# Nanobody mutations against an Archangiaceae Fe2OG dioxygenase domain

A tryptophan on a short helix marks this site on the target, an Fe2OG dioxygenase domain-containing protein from Archangiaceae. Around it lie a phenylalanine-bearing loop and several acidic side chains. All structures and binding outcomes here were computed, and none was measured experimentally.

Target sequence: MAVSPRATVAERSWESLRPGTSDFLSVLDAHLGVRIPGFLPPSECAALARRVYAGRPFWISDFGGVQFTLGRAWYTHLEQDREDEYFANARTSDAVVERMLPGLQSRLCEAISTLVGAPAVKREGWCGPGVHIFPAGEWLSHNGGDVHFDNEGLSDEQCARRSRALTLVLMLQPPESGGALRLWDVTFAGTDDVSERELQSPRAEVDYQVGELLVLDSYRLHQIQPFTGTRDRISATAHAAWDESGSCWEVWF

Starting nanobody: EVQLVESGGGLVRAGGSLRLSCAASLRTEDFLLGRMGWFRQDPGKEREFVAAISGSGRRRSYPDSVKGRFTISKDNARNAVYLQMNNLKPEDTAVYYCAVGKGFDWFSGGYDYWGQGTQVTVSS

Modelled complex:
Amino acid sequence: MAVSPRATVAERSWESLRPGTSDFLSVLDAHLGVRIPGFLPPSECAALARRVYAGRPFWISDFGGVQFTLGRAWYTHLEQDREDEYFANARTSDAVVERMLPGLQSRLCEAISTLVGAPAVKREGWCGPGVHIFPAGEWLSHNGGDVHFDNEGLSDEQCARRSRALTLVLMLQPPESGGALRLWDVTFAGTDDVSERELQSPRAEVDYQVGELLVLDSYRLHQIQPFTGTRDRISATAHAAWDESGSCWEVWF
Amino acid sequence: EVQLVESGGGLVRAGGSLRLSCAASLRTEDFLLGRMGWFRQDPGKEREFVAAISGSGRRRSYPDSVKGRFTISKDNARNAVYLQMNNLKPEDTAVYYCAVGKGFDWFSGGYDYWGQGTQVTVSS
Repeated sequence: MAVSPRATVAERSWESLRPGTSDFLSVLDAHLGVRIPGFLPPSECAALARRVYAGRPFWISDFGGVQFTLGRAWYTHLEQDREDEYFANARTSDAVVERMLPGLQSRLCEAISTLVGAPAVKREGWCGPGVHIFPAGEWLSHNGGDVHFDNEGLSDEQCARRSRALTLVLMLQPPESGGALRLWDVTFAGTDDVSERELQSPRAEVDYQVGELLVLDSYRLHQIQPFTGTRDRISATAHAAWDESGSCWEVWF
Repeated sequence: EVQLVESGGGLVRAGGSLRLSCAASLRTEDFLLGRMGWFRQDPGKEREFVAAISGSGRRRSYPDSVKGRFTISKDNARNAVYLQMNNLKPEDTAVYYCAVGKGFDWFSGGYDYWGQGTQVTVSS
């Protein structure tokens, strides 16, 4: 079966996405995702990764201690019934991320703003962008992540309207081998349930490198693949969605 | 030591309902993150996928043959997974197995541990 245009991942250099370039959202609509090499130099990513480790006392432990974040991620709190903790600690979460990774949150908001051609700001009362730490030799390294959509941060209004939403991932430290993102030609259609037919849909894997961004439609079905070696997988993540009432994109972790 | 123990099978008339239970003795991370599923098997046939639920319990999957009639659910406090079977048909007659896996393949492979099975018989 020939692969449809939608079953591919586009590549765009960061420089090609400057003002006056093609509509990025049209590229995103035509593909499973867009990888953007050259967003940060490898040396800067290494420095950021060292600061992530220096921040170990502030890491949030999830799922019985097998994965962590710097800053608080919405999906992990939601899946562990810790929603109140997420909102109660939003200011502290942002303060920790800014202390350990100065300018990371603003840089990710600015990147989103560049890509979508509109203002992008942190969502009021939520935790801003942060970092996932997936240790080598632990559960996710061995088994991969869950197959899922990233739509759980959308408001009832945004869901009802099917507001535009995207997920931006910056690879700070890839594992030694594996750890690609698998993307399916499947989008959220009103239920989190996934059929056997849907999992057999066309798919692609993105093995993006240090300093690269990967941008996907938050409604896109995806899964982190297993990885090997001794190096932890460390990535910065921002979720974003269009907010009609404020005429801007809201950004959170 | 991993153990999966199914219960709740039995004889039921067509149109009736049954609820299967699977008690799981798993490490905390395997239960919280691992995928659990239900499979069924007629004598002399290959095992058939019936339902799966993600570790979080928020994502579920079913084949067309049971969609809308069967519901999988999960109780983290009891380390248990359930299969609610409604509007049962004679073709649902089978031995039903609970399984747990840790990969992305929800349907055919990647289940590491299996229970002993519980018989469901649906009479006309």

Numbering runs sequentially along each chain and follows no antibody scheme. Each step was built on, and compared with, the current lead, meaning the best design up to that point.

Step 1. Grafting S56V and F107I onto the starting nanobody greatly loosened its predicted grip. In the binder, S56 of CDR2 had rested against target E79, and F107 of CDR3 against target E196 and L199. The variant had no reliable pose. Losing a hydroxyl beside an acid or an aromatic ring beside a leucine could each have mattered, but the two were not separated.

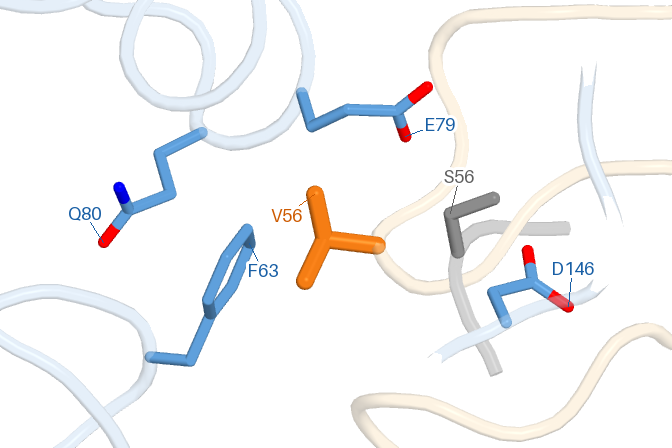
S56V near target F63, E79, Q80 and D146, with the old side chain gray, the new one orange and target residues blue. Here and below, any dashes link polar atoms that lie close in one sampled model; some don't hold up in repeat predictions, and the text doesn't count them.

Step 2. On this prediction, S61A with G103L would make binding much weaker. Binder S61 in CDR2 had hydrogen-bonded to the backbone of target V194, while G103 in CDR3 only grazed target N143. Alanine lacks the hydroxyl, and leucine may have crowded the loop. With no dependable model of the complex, neither explanation could be checked.

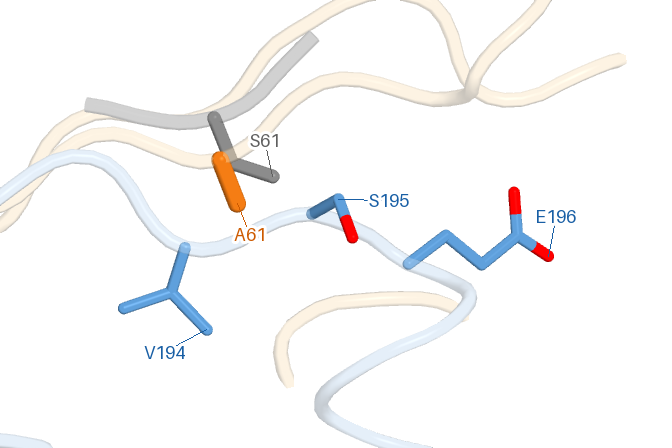
S61A beside target V194, S195 and E196.

Step 3. The computed effect of E29F, D30E and D105G on binding was strongly detrimental. In CDR1, E29 had lain against target V66 and W139, and D30 had hydrogen-bonded to W139. Binder D105 in CDR3 had no stable partner on the target. The variant could not be placed with confidence, and no single mutation could be blamed.

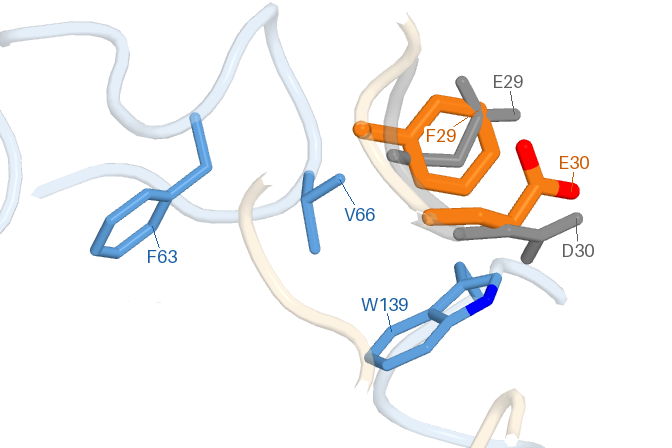
E29F and D30E near target F63, V66 and W139.

Step 4. Once E29F and K102T were introduced, the modelled interaction weakened sharply, leaving no trustworthy pose. The long side chain of K102 in CDR3 had lain against target W139 and N143, which threonine might not reach. E29F had now appeared in two poor variants, making it suspect, although it was never tried alone.

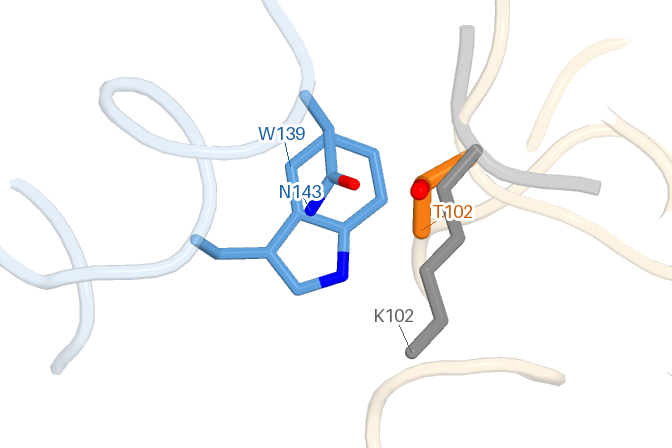
K102T near target W139 and N143, with the variant laid onto the earlier design's pose.

Step 5. Grafting L33N onto the current lead improved its predicted grip, and the mutation was kept. This CDR1 leucine had packed against target F63 and W139. Asparagine retained the W139 contact, added V66 and hydrogen-bonded to the F63 backbone. A compact amide apparently fitted the hydrophobic patch while satisfying a backbone group at its edge. Binder F104 lost its contact with target R182.

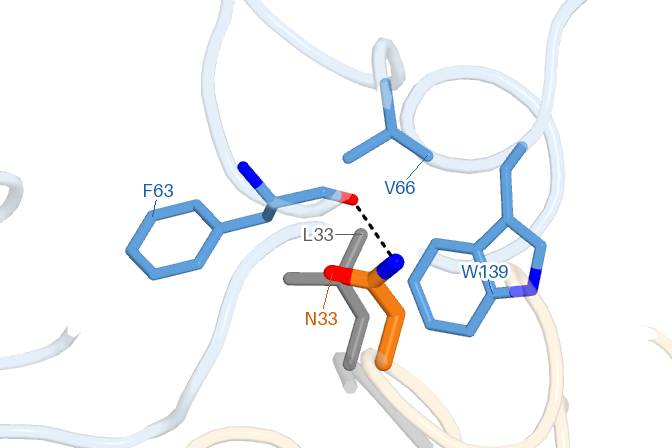
L33N among target F63, V66 and W139.

Step 6. N33R was predicted to make binding far weaker. The asparagine's backbone bond to target F63 and its packing on V66 and W139 gave way to an uncertain pose. Since both leucine and asparagine had fitted here, arginine's length or charge was the likely problem.

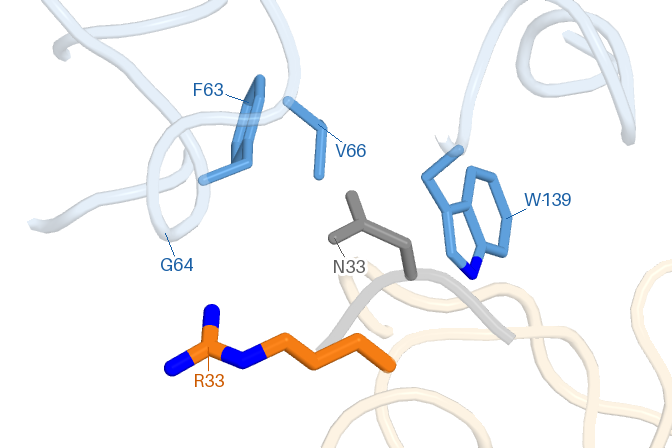
N33R near target F63, G64, V66 and W139, with the variant laid onto the earlier design's pose.

Step 7. The effect of F107G on modelled binding was severely detrimental. Glycine removed the ring that had covered target E196 and L199, and no convincing complex remained. This single mutation showed that the side chain mattered, probably through its packing and perhaps also by bracing CDR3.

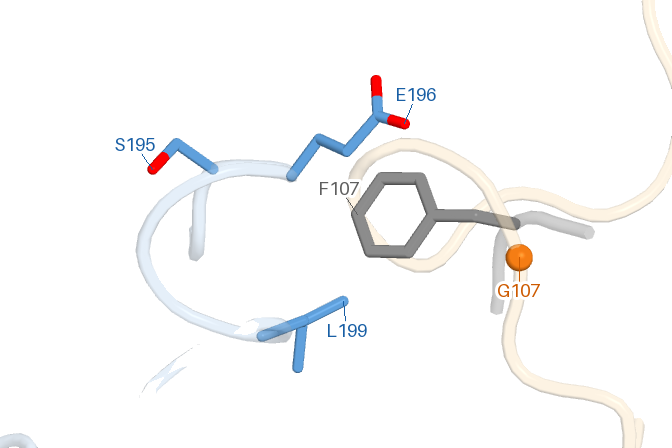
F107G beside target S195, E196 and L199.

Step 8. With N33L, S56R and R59P introduced, the predicted interaction strengthened, and this became the current lead. The restored L33 packed on target F63 and W139, giving up asparagine's hydrogen bond. In CDR2, R59 had by then formed salt bridges with target E79 and E152. R56 took over both, packed against Y75 and hydrogen-bonded to H148. P59 kept contacts with target H148 and D192 and added V194. The positive charge had in effect moved along the loop, though the gain belonged to all three mutations together.

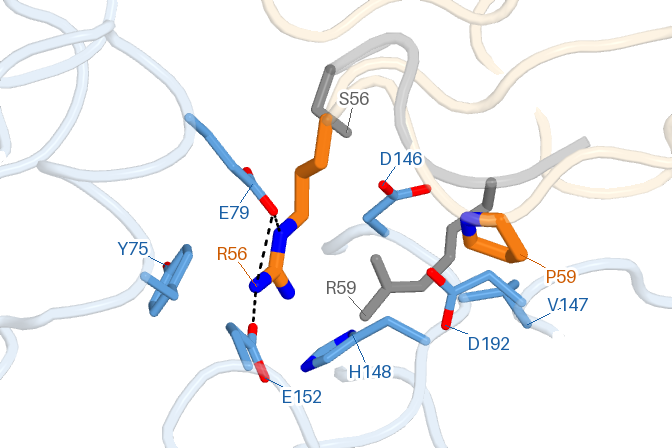
R59P and S56R among target Y75, E79, D146, V147, H148, E152 and D192.

Step 9. Grafting S54K and R56F onto the current lead drastically loosened its computed grip, and no credible pose emerged. Binder S54 had hydrogen-bonded to target D146, and R56 had paired with E79 and E152. Phenylalanine offered no polar group to this acidic patch, and lysine may have been too long for the serine's place. Either could have been responsible.

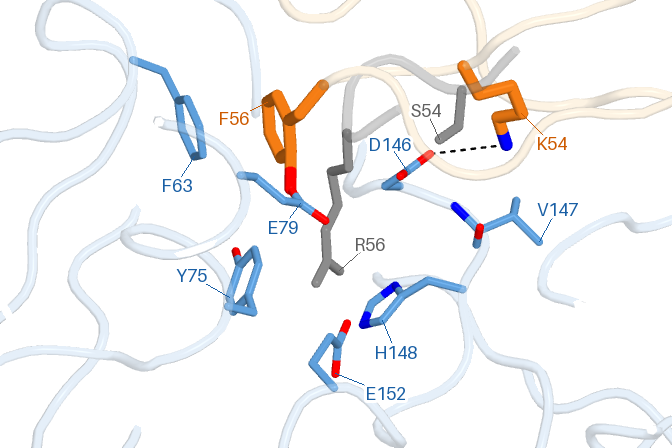
R56F and S54K near target E79, D146, H148 and E152.

Step 10. On this prediction, T28K with R56S would make binding stronger, and both were carried forward. In CDR1, T28 had touched target G64, whereas K28 found no lasting partner. The restored S56 gave up both salt bridges but lay against target E79 and hydrogen-bonded to D146 through side chain and backbone. Binder R58 gained a hydrogen bond to target N151, and S61 one to the E196 backbone. The changed residues lost contacts overall, so their own interactions did not explain the gain. CDR2 may have settled better.

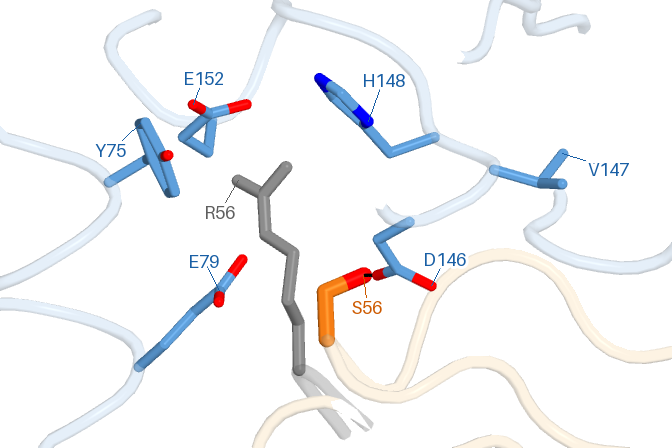
R56S among target Y75, E79, D146, H148 and E152.

Step 11. The predicted effect of L33D and F104Y was heavily detrimental, with no well-defined complex. Binder L33 had packed on target F63 and W139, and F104 of CDR3 on R182 and P226. Burying an aspartate against aromatic rings would be costly, consistent with only uncharged residues having fitted at 33. The tyrosine's added hydroxyl could not be ruled out, however.

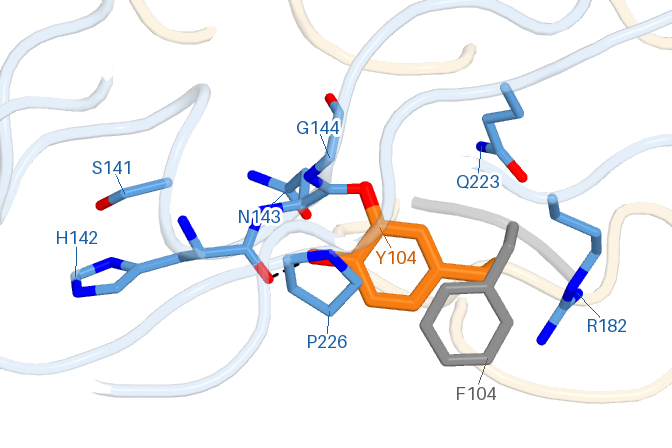
F104Y near target N143, R182, Q223 and P226.

Step 12. Once G34H and P59V were introduced, the modelled interaction strengthened, giving a new lead. In CDR1, G34 had scarcely reached target W139, and histidine now packed against it. V59 kept only V194 of proline's contacts with target V147, V194 and L221. Binder L33 gained target V66 and R58 gained E152, while D30 lost its hydrogen bond to W139. Covering the tryptophan was a plausible source of the gain, but G34H was not tested alone.

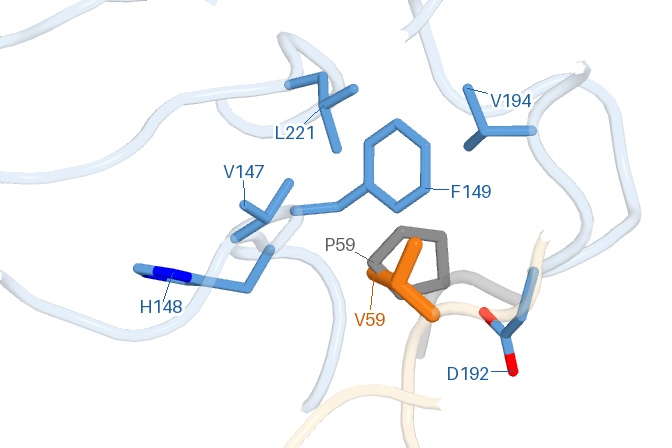
P59V near target V147, D192, V194 and L221.

Step 13. Grafting E29D onto the current lead left its predicted grip essentially unchanged, so E29 stayed. Both acids lay against target F63 and G64, suggesting that glutamate's extra methylene contributed little.

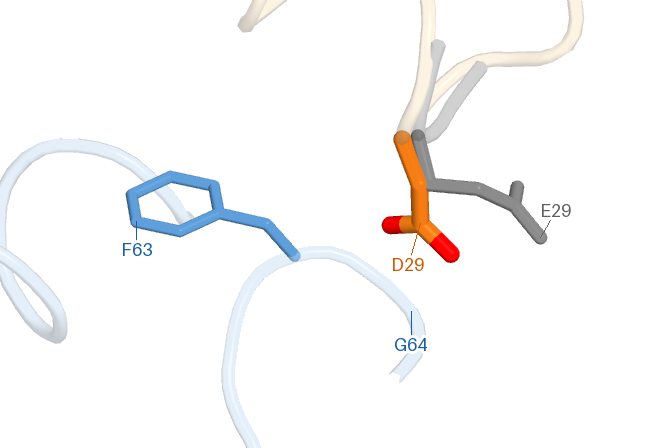
E29D beside target F63 and G64.

Step 14. S54H with W106F was predicted to make binding weaker, and neither was kept. In CDR3, W106 had spanned target V147 and L199, but the smaller phenylalanine reached only L199. H54, like the serine, merely brushed target D146. Binder G55 lost its backbone bond to D146, and L33 its contact with F63. The loss could have come from the smaller ring, a displaced CDR2, or both.

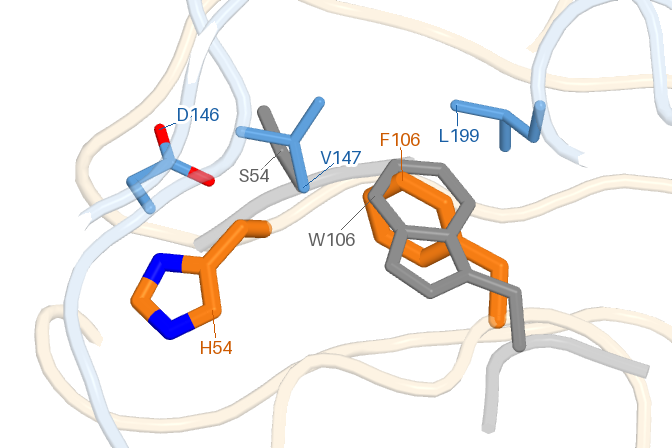
W106F and S54H near target D146, V147 and L199.

The best design was the lead from step 12, with a confident pose and far better predicted binding than the start. Positions 33 and 56 had returned to their original residues, leaving T28K, G34H and R59V as the net mutations.

Final nanobody: EVQLVESGGGLVRAGGSLRLSCAASLRKEDFLLHRMGWFRQDPGKEREFVAAISGSGRVRSYPDSVKGRFTISKDNARNAVYLQMNNLKPEDTAVYYCAVGKGFDWFSGGYDYWGQGTQVTVSS

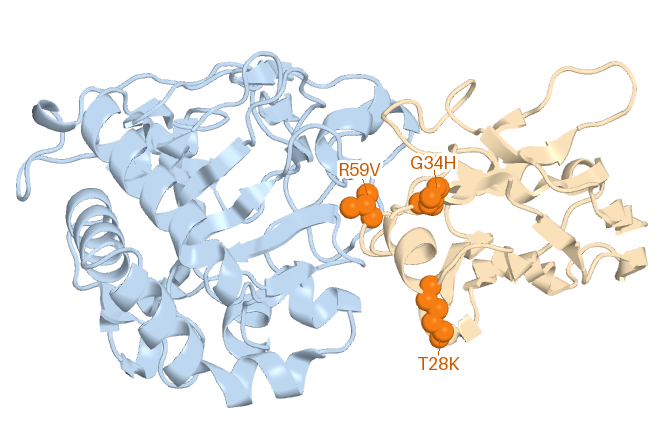
The final complex, with the target pale blue, the binder pale orange and side chains that differ from the start as orange spheres.

The predictions favored covering target F63, V66 and W139 with a compact, uncharged leucine or asparagine at binder 33, supported in the final design by L32, H34 and K102. In CDR3 they favored large aromatics: F107 against target E196 and L199, W106 across V147 and L199, and F104 by P226.

CDR2 supplied most of the polar contacts. Serine or arginine at 56 suited the acidic patch around target E79 and D146, while R58 and R60 paired with target E152 and D193. Binder R60 and S61 bonded to the target backbone between D192 and E196, and proline or valine at 59 could rest on V194. Position 29 accepted either acid.

The clearest things to avoid were arginine at 33 and loss of the side chain at 107. Aspartate at 33, phenylalanine at 29, hydrophobic residues at 56, larger residues at 54, and smaller ones at 61, 102 or 106 were also disfavored, but only in combinations, so their individual costs remained uncertain.